Biochemist: The target is a Fis family transcriptional regulator from Paraburkholderia, or possibly one domain of it, and the starting design is a 63-residue minibinder.

Target: MTKALLLPMDRASASEQSLAIHLALVACRSGHGNGHLINELMRAVYLSWFLQRAGFGSRPVEQFRIAEYAVEATLARAHECGEWRLPGDTIDDFEALVALYDSQLAGVPLHEVLAAERKLRAFLAGNASSPISMKA

Starting design: MSPLEEFLAELPPSYRKQGKKFFRKALEFQENPDSDISDRLFSIFQQLAEFLPEEEIEEFVRE

Here is the predicted structure of the unmutated complex.
């Protein structure tokens, strides 16, 4: 392990990851989403949750559940009628969560981000329907 | 206002310049693989290009 893991990722890398999520959000809110772009949003929701659980952030759990619902509703609608659009009444909450994720990417030690990514991979490999819980 | 301009206007103001730069870098990568863009961002560009006309992107980023 190098001491670089104790620092946040470099600024350019953080900016790129934040930009990717903002681009995906604009596309999906305007009805121009797809499976790739909604997956980017799903990853942002769950990674920000894991980072908050590790001590980085203080948003109510309900905001993460609203964003998760928005992704799930979009997937369901896409399967039913081909429309890749986030529900309009979830956009403000989603934007607030992406703003949290922006700050996490800019300020959280890199090893914590890597740990969050491992937790996401473990979740996806398992059978749980959601990693988001009220108390643990 | 073009579809690309409308798209970029939906970004938070602080990301709009970065968004234009992203489209420029992605087009440069298609022409010259030495362009400095991550695989993740280029994949995002490919998804967005499905609904944003590439000709319009080329015109916009020339400025």

How does the binder sit?

Structural biologist: Both the complexes and the binding outcomes are computed predictions, not measurements. The binder gathers around the target helix bearing L19, H22, L23 and V26. Its first helix lays F7 against target L23, V26 and A27, while E10 forms a salt bridge with target R29. The following loop contributes L11 and P12, and the second helix Y15, Q18 and F22. Along the binder's third helix, L41, I44, L48 and F51 make a hydrophobic strip, R40 pairs with target E40, and Q47 hydrogen-bonds to target N34.

Biochemist: I'd welcome your opinion on whether P13E pushes the binder's affinity up or down.

Structural biologist: Neither direction, the prediction suggests. Position 13, at the start of the second helix, makes no lasting contact with the target as proline or glutamate. Binder I44 picks up target A20, but the starting design remains the running best.

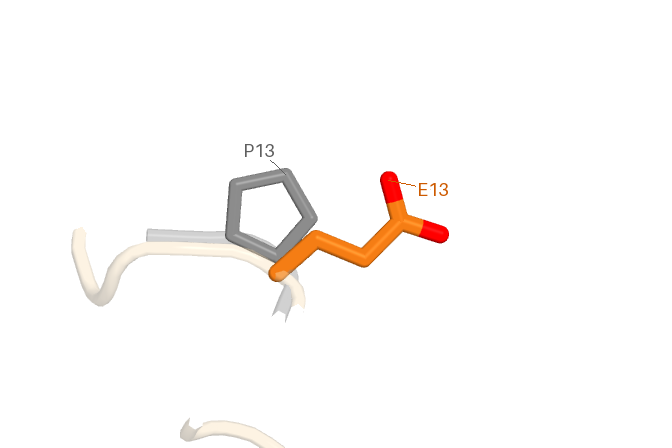
P13E, with the old side chain gray and the new one orange; target residues are blue in close-ups, though none is near enough to appear here. In every panel, a dashed line is a polar contact in that particular model; some don't hold up in repeat predictions, and the text doesn't count them.

Biochemist: Is binding preserved in the Y15F+F42Y variant?

Structural biologist: Preserved and improved, by prediction, so this becomes the running best. Binder Y15 lies against target S18 and H22 and hydrogen-bonds to D102. Phenylalanine gives up that bond but touches all those residues and target L19 too, so a less polar ring may suit the spot. Binder I44 also gains target A20. Position 42, in the third helix, stays off the interface, though I can't separate the mutations' effects.

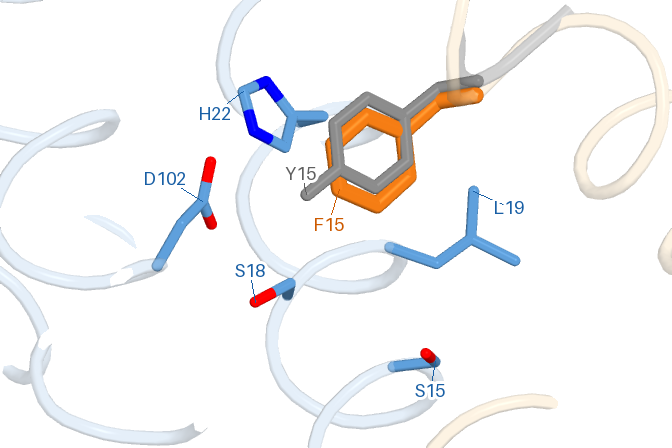
Y15F with target S15, S18, L19, H22 and D102.

Biochemist: Would G19T help or hurt the interaction?

Structural biologist: Neither, really, in this model, so glycine stays. In the second helix, G19 grazes target L19, and threonine brushes L23 as well. Binder K25 gains a salt bridge to target E16, while F15 loses target D102 and I44 loses target L23, changes that may offset each other.

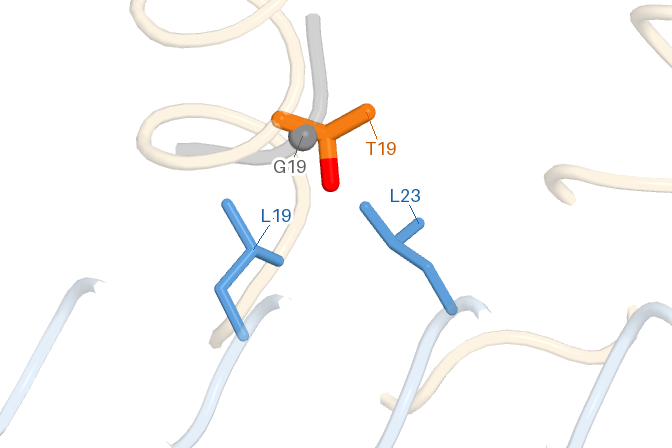
G19T with target L19 and L23.

Biochemist: Do you expect E10D+F22L to move affinity up or down?

Structural biologist: Up, as computed, and both mutations enter the running best. The shorter aspartate keeps the contact with target V26 and the salt bridge to R29, and now also rests against that arginine. Binder L22 retains target L19 but lacks phenylalanine's reach to L23, and F15 loses target D102. A snugger fit at R29 could explain the gain, but neither mutation is tested alone.

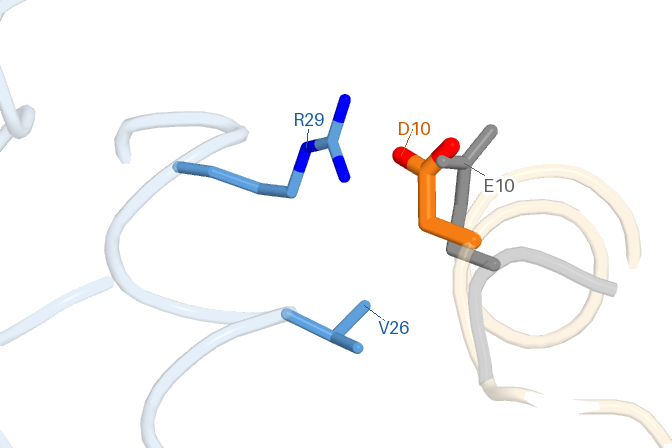
E10D with target V26 and R29.

Biochemist: Does binding hold up in F7W+L11H?

Structural biologist: No, it's predicted to fall sharply. In the running best, F7 covers target L23, V26 and A27, and L11 meets target H22, L23 and V26. The variant can't be placed reliably, so there are no new contacts to read. A bulkier ring and a more polar neighbor may fit this largely hydrophobic patch poorly.

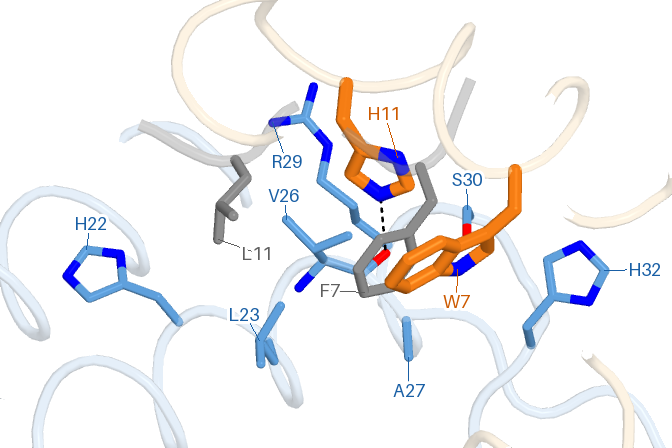
F7W+L11H with target H22, L23, V26, A27, R29, S30 and H32.

Biochemist: Would L41R help or hurt?

Structural biologist: Hurt, and badly, according to the prediction. Binder L41 rests on target E16 and A20. Arginine might seem a natural partner for that glutamate, yet no dependable arrangement of the complex emerges. I infer that compact nonpolar packing matters more here than a possible charge pair.

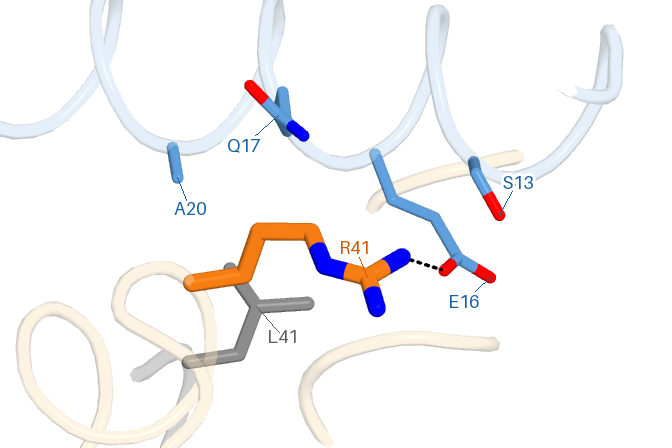
L41R with target S13, E16, Q17 and A20.

Biochemist: Which way does L48I+F51V push affinity?

Structural biologist: Down, by a large predicted margin. Binder I48 still touches target L23, as leucine does. V51 keeps target H32 but loses the ring's contact with A27. Shorter reach may matter, and both replacements are beta-branched, which helices tend to accommodate less well. Either mutation could be responsible.

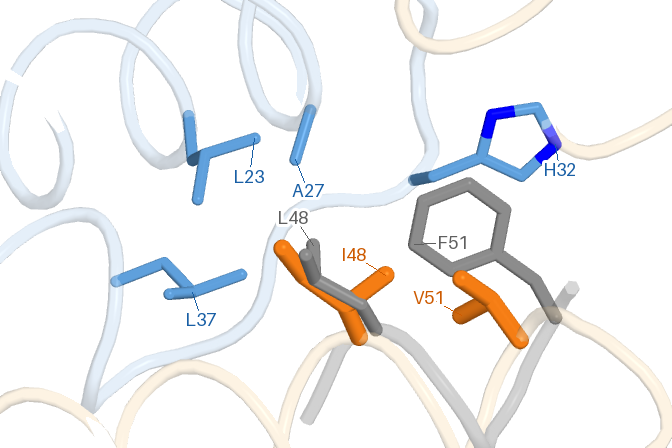
L48I+F51V with target L23, A27, H32 and L37.

Biochemist: Is binding retained with S43M+F51M?

Structural biologist: No, it's expected to be greatly reduced. In the third helix, S43 only skims target H36, while F51 lies against target A27 and H32. With the methionines, the binder's placement is uncertain. A flexible chain may substitute poorly for the flat ring, though added bulk at position 43 could also contribute.

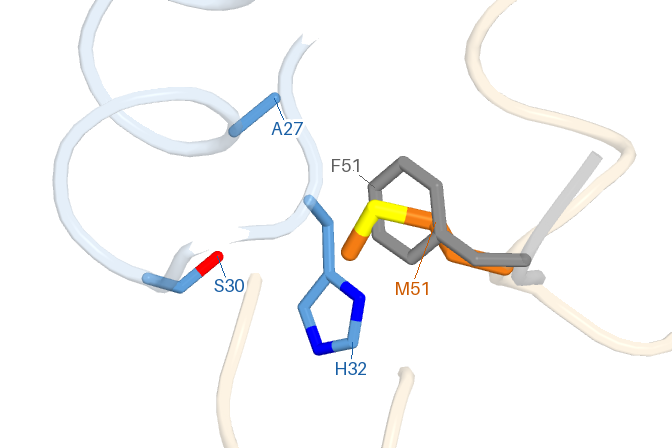
F51M with target A27, S30 and H32.

Biochemist: Does L41W help the interaction or hurt it?

Structural biologist: It hurts predicted binding severely. Tryptophan keeps leucine's contacts with target E16 and A20 and extends to L23. Elsewhere the interface shifts: binder L11 trades target V26 for L19, I44 loses target L23, and R40 comes against target R43, another positive residue. The large ring seems to gain its reach at the expense of the surrounding fit.

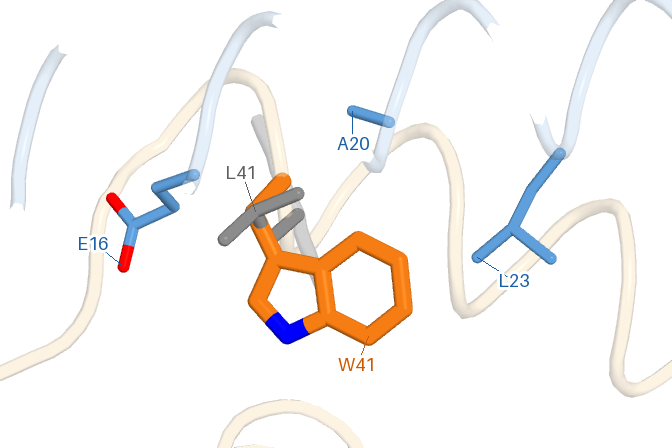
L41W with target E16, A20 and L23.

Biochemist: What's your view of L41G+L48F, affinity up or down?

Structural biologist: Far down, in the model. Glycine loses target A20 and scarcely reaches E16, while F48 stays on target L23. Binder S38 gains a hydrogen bond to target E16, but F7 slides from target L23 toward S30 and H32, D10 loses target V26, and I44 loses target E40. A gap at one position and extra bulk at the other may change how the binder sits.

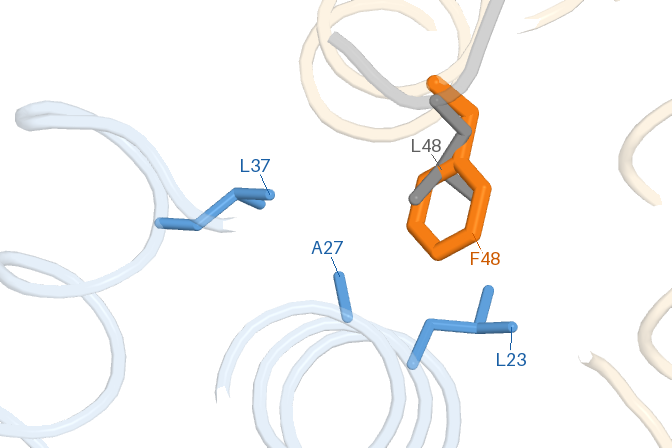
L48F with target L23, A27 and L37.

Biochemist: Does L11K+L22I preserve binding?

Structural biologist: No, predicted binding is much weaker. Binder L11 normally nestles among target H22, L23 and V26, and binder L22 touches target L19. The variant has no trustworthy placement. Putting a charge into that hydrophobic contact is a plausible cost, although isoleucine's share is unknown.

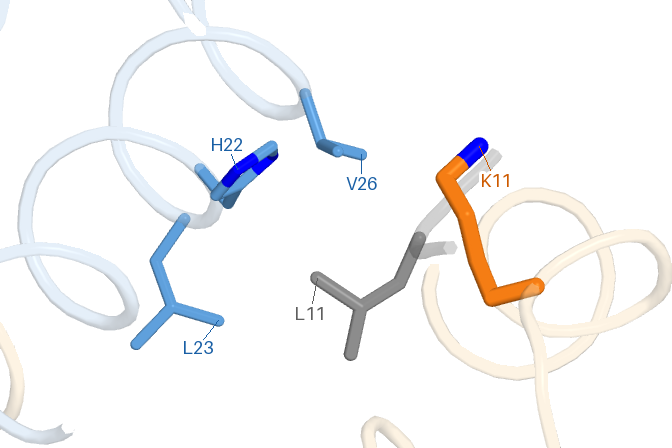
L11K, with the variant overlaid on the earlier design's pose, beside target H22, L23 and V26.

Biochemist: Would L41G+I44S be a help or a hindrance?

Structural biologist: A major hindrance, as modelled. Between them, binder L41 and I44 cover target E16, A20, L23 and E40. Glycine and serine strip away much of that nonpolar surface, and glycine can also loosen a helix. That may be why no convincing bound arrangement appears.

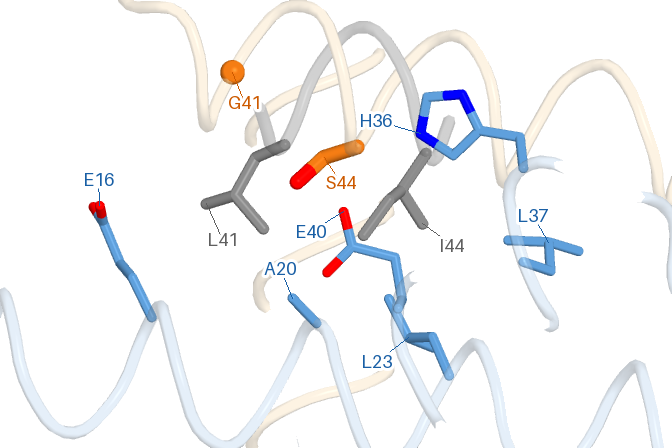
L41G+I44S, overlaid on the earlier design's pose, with target E16, A20, L23, H36, L37 and E40.

Biochemist: With E10D+F22L now in place, does G19T send affinity up or down?

Structural biologist: Up, by prediction, and T19 joins the running best. Again threonine lightly touches target L19 and L23, where glycine only grazes L19. Binder L11 loses target L23 and I44 loses target A20, so the contacts don't readily explain the gain. Perhaps the smaller residue at binder position 22, a helical turn away, leaves threonine more room.

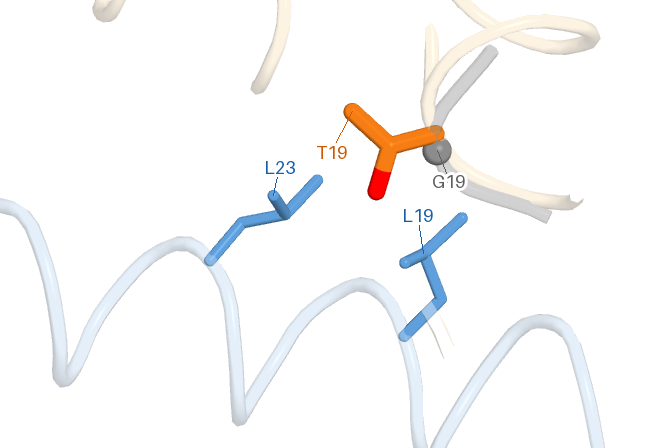
G19T beside target L19 and L23.

Biochemist: Is binding preserved with L22V?

Structural biologist: Yes, essentially preserved in the prediction. Valine meets target L19 just as leucine does, suggesting that a smaller hydrophobic side chain suffices. Binder Q18 gains a hydrogen bond to the backbone of target S15, and R40 reaches target A20, without clear benefit. The running best keeps leucine.

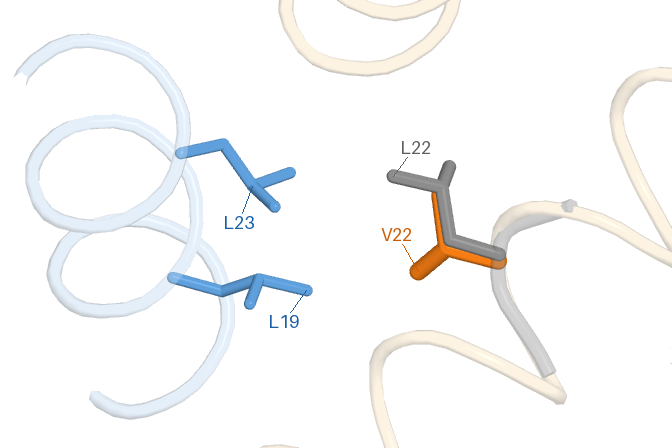
L22V with target L19 and L23.

Biochemist: Would L41Y+Q47H help or hurt?

Structural biologist: Hurt, the model indicates. Histidine preserves glutamine's hydrogen bond to target N34 and its contacts with H36 and L37. Tyrosine keeps target E16 but swaps A20 for L19, and binder I44 loses target E40. New contacts, including a hydrogen bond from binder S38 to target E16, apparently don't compensate. I suspect the tyrosine, but this pair can't establish that.

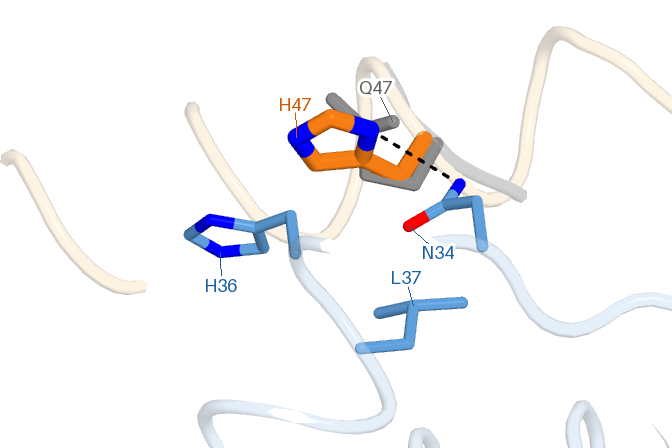
Q47H with target N34, H36 and L37.

Biochemist: I'd like your opinion on whether L11Y+L41H raises or lowers affinity.

Structural biologist: It lowers the computed affinity steeply. Y11 keeps target H22 and V26 and adds a hydrogen bond to H22. H41 hydrogen-bonds to the backbone of target E16 but loses A20. Binder D10 and F15 lose target V26 and S18 respectively, and R40 sits near the like charge of target R43. The new hydrogen bonds seem a poor exchange for the disturbed packing.

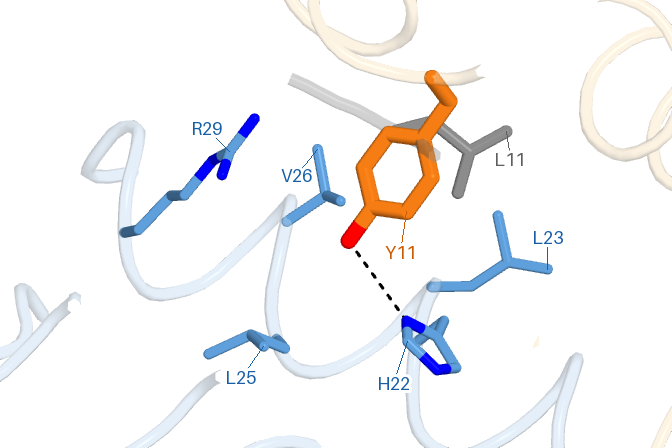
L11Y with target H22, L23, L25, V26 and R29.

Biochemist: Is binding maintained in F7L+F51Y?

Structural biologist: Yes, it's predicted to be about the same, and the running best stands. L7 keeps target V26 but loses L23 and A27. Y51 holds target A27 and H32 as phenylalanine does, consistent with an aromatic ring suiting that site, and binder I44 regains target A20.

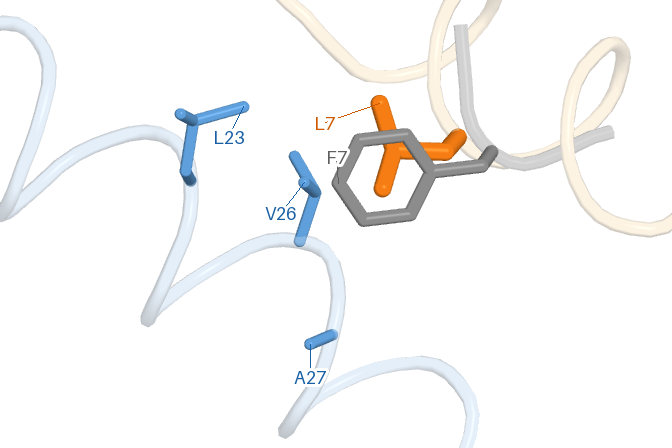
F7L with target L23, V26 and A27.

Biochemist: Would Q18A help or hurt the interaction?

Structural biologist: Neither, really, as predicted, so glutamine stays. Alanine gives up the hydrogen bond to target S15 while still touching L19, which suggests that this bond contributes little.

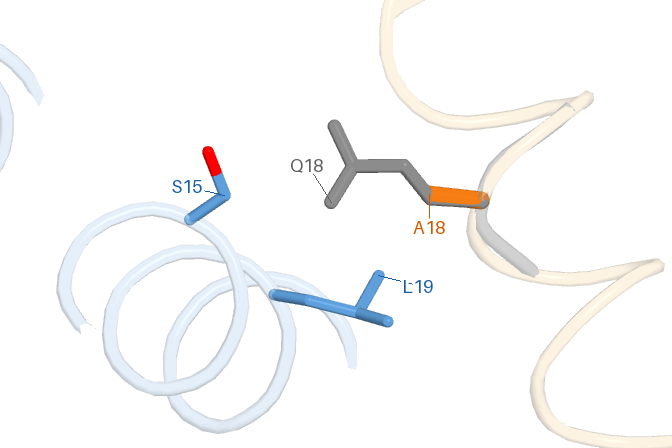
Q18A with target S15 and L19.

Biochemist: Which design comes out best overall?

Structural biologist: The one carrying E10D+Y15F+G19T+F22L+F42Y. It is predicted to bind far better than the starting design, with a confidently modelled interface.

Final design: MSPLEEFLADLPPSFRKQTKKLFRKALEFQENPDSDISDRLYSIFQQLAEFLPEEEIEEFVRE

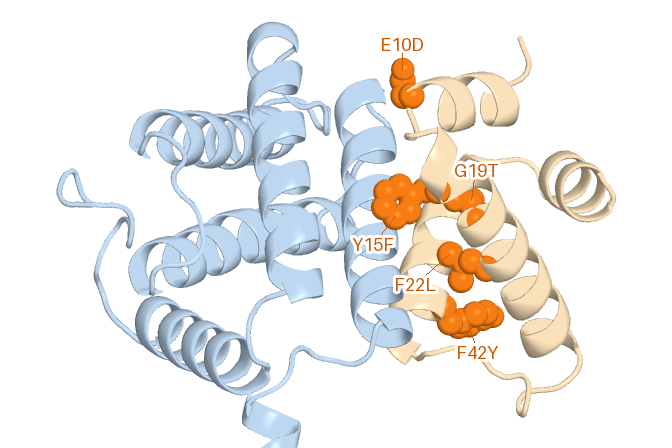
The whole final complex, with the target pale blue, the binder pale orange and side chains that differ from the start as orange spheres.

Biochemist: So what does this target want from a binder?

Structural biologist: The predictions favor closely fitted hydrophobic side chains along the target helix from L19 to A27. The clearest case is binder L41, against target E16 and A20: arginine or tryptophan alone is very costly, and every pair that replaces it also fares worse. Paired mutations suggest keeping leucine at binder positions 11 and 48, isoleucine at 44 and an aromatic ring at 51, with phenylalanine or perhaps leucine at 7.

The favored design also sets F15 against target S18, L19 and H22, and has a modest aliphatic residue at binder position 22. T19 improves the prediction only once E10D+F22L is present. Around this core, binder D10 and R40 pair with target R29 and E40, and Q47 hydrogen-bonds to target N34, though none of these is tested alone. Binder positions 13 and 18 appear more forgiving.

The predictions argue against putting charges or larger rings in place of the binder's interface leucines, hollowing out its third helix, or trading snug nonpolar packing for extra hydrogen bonds.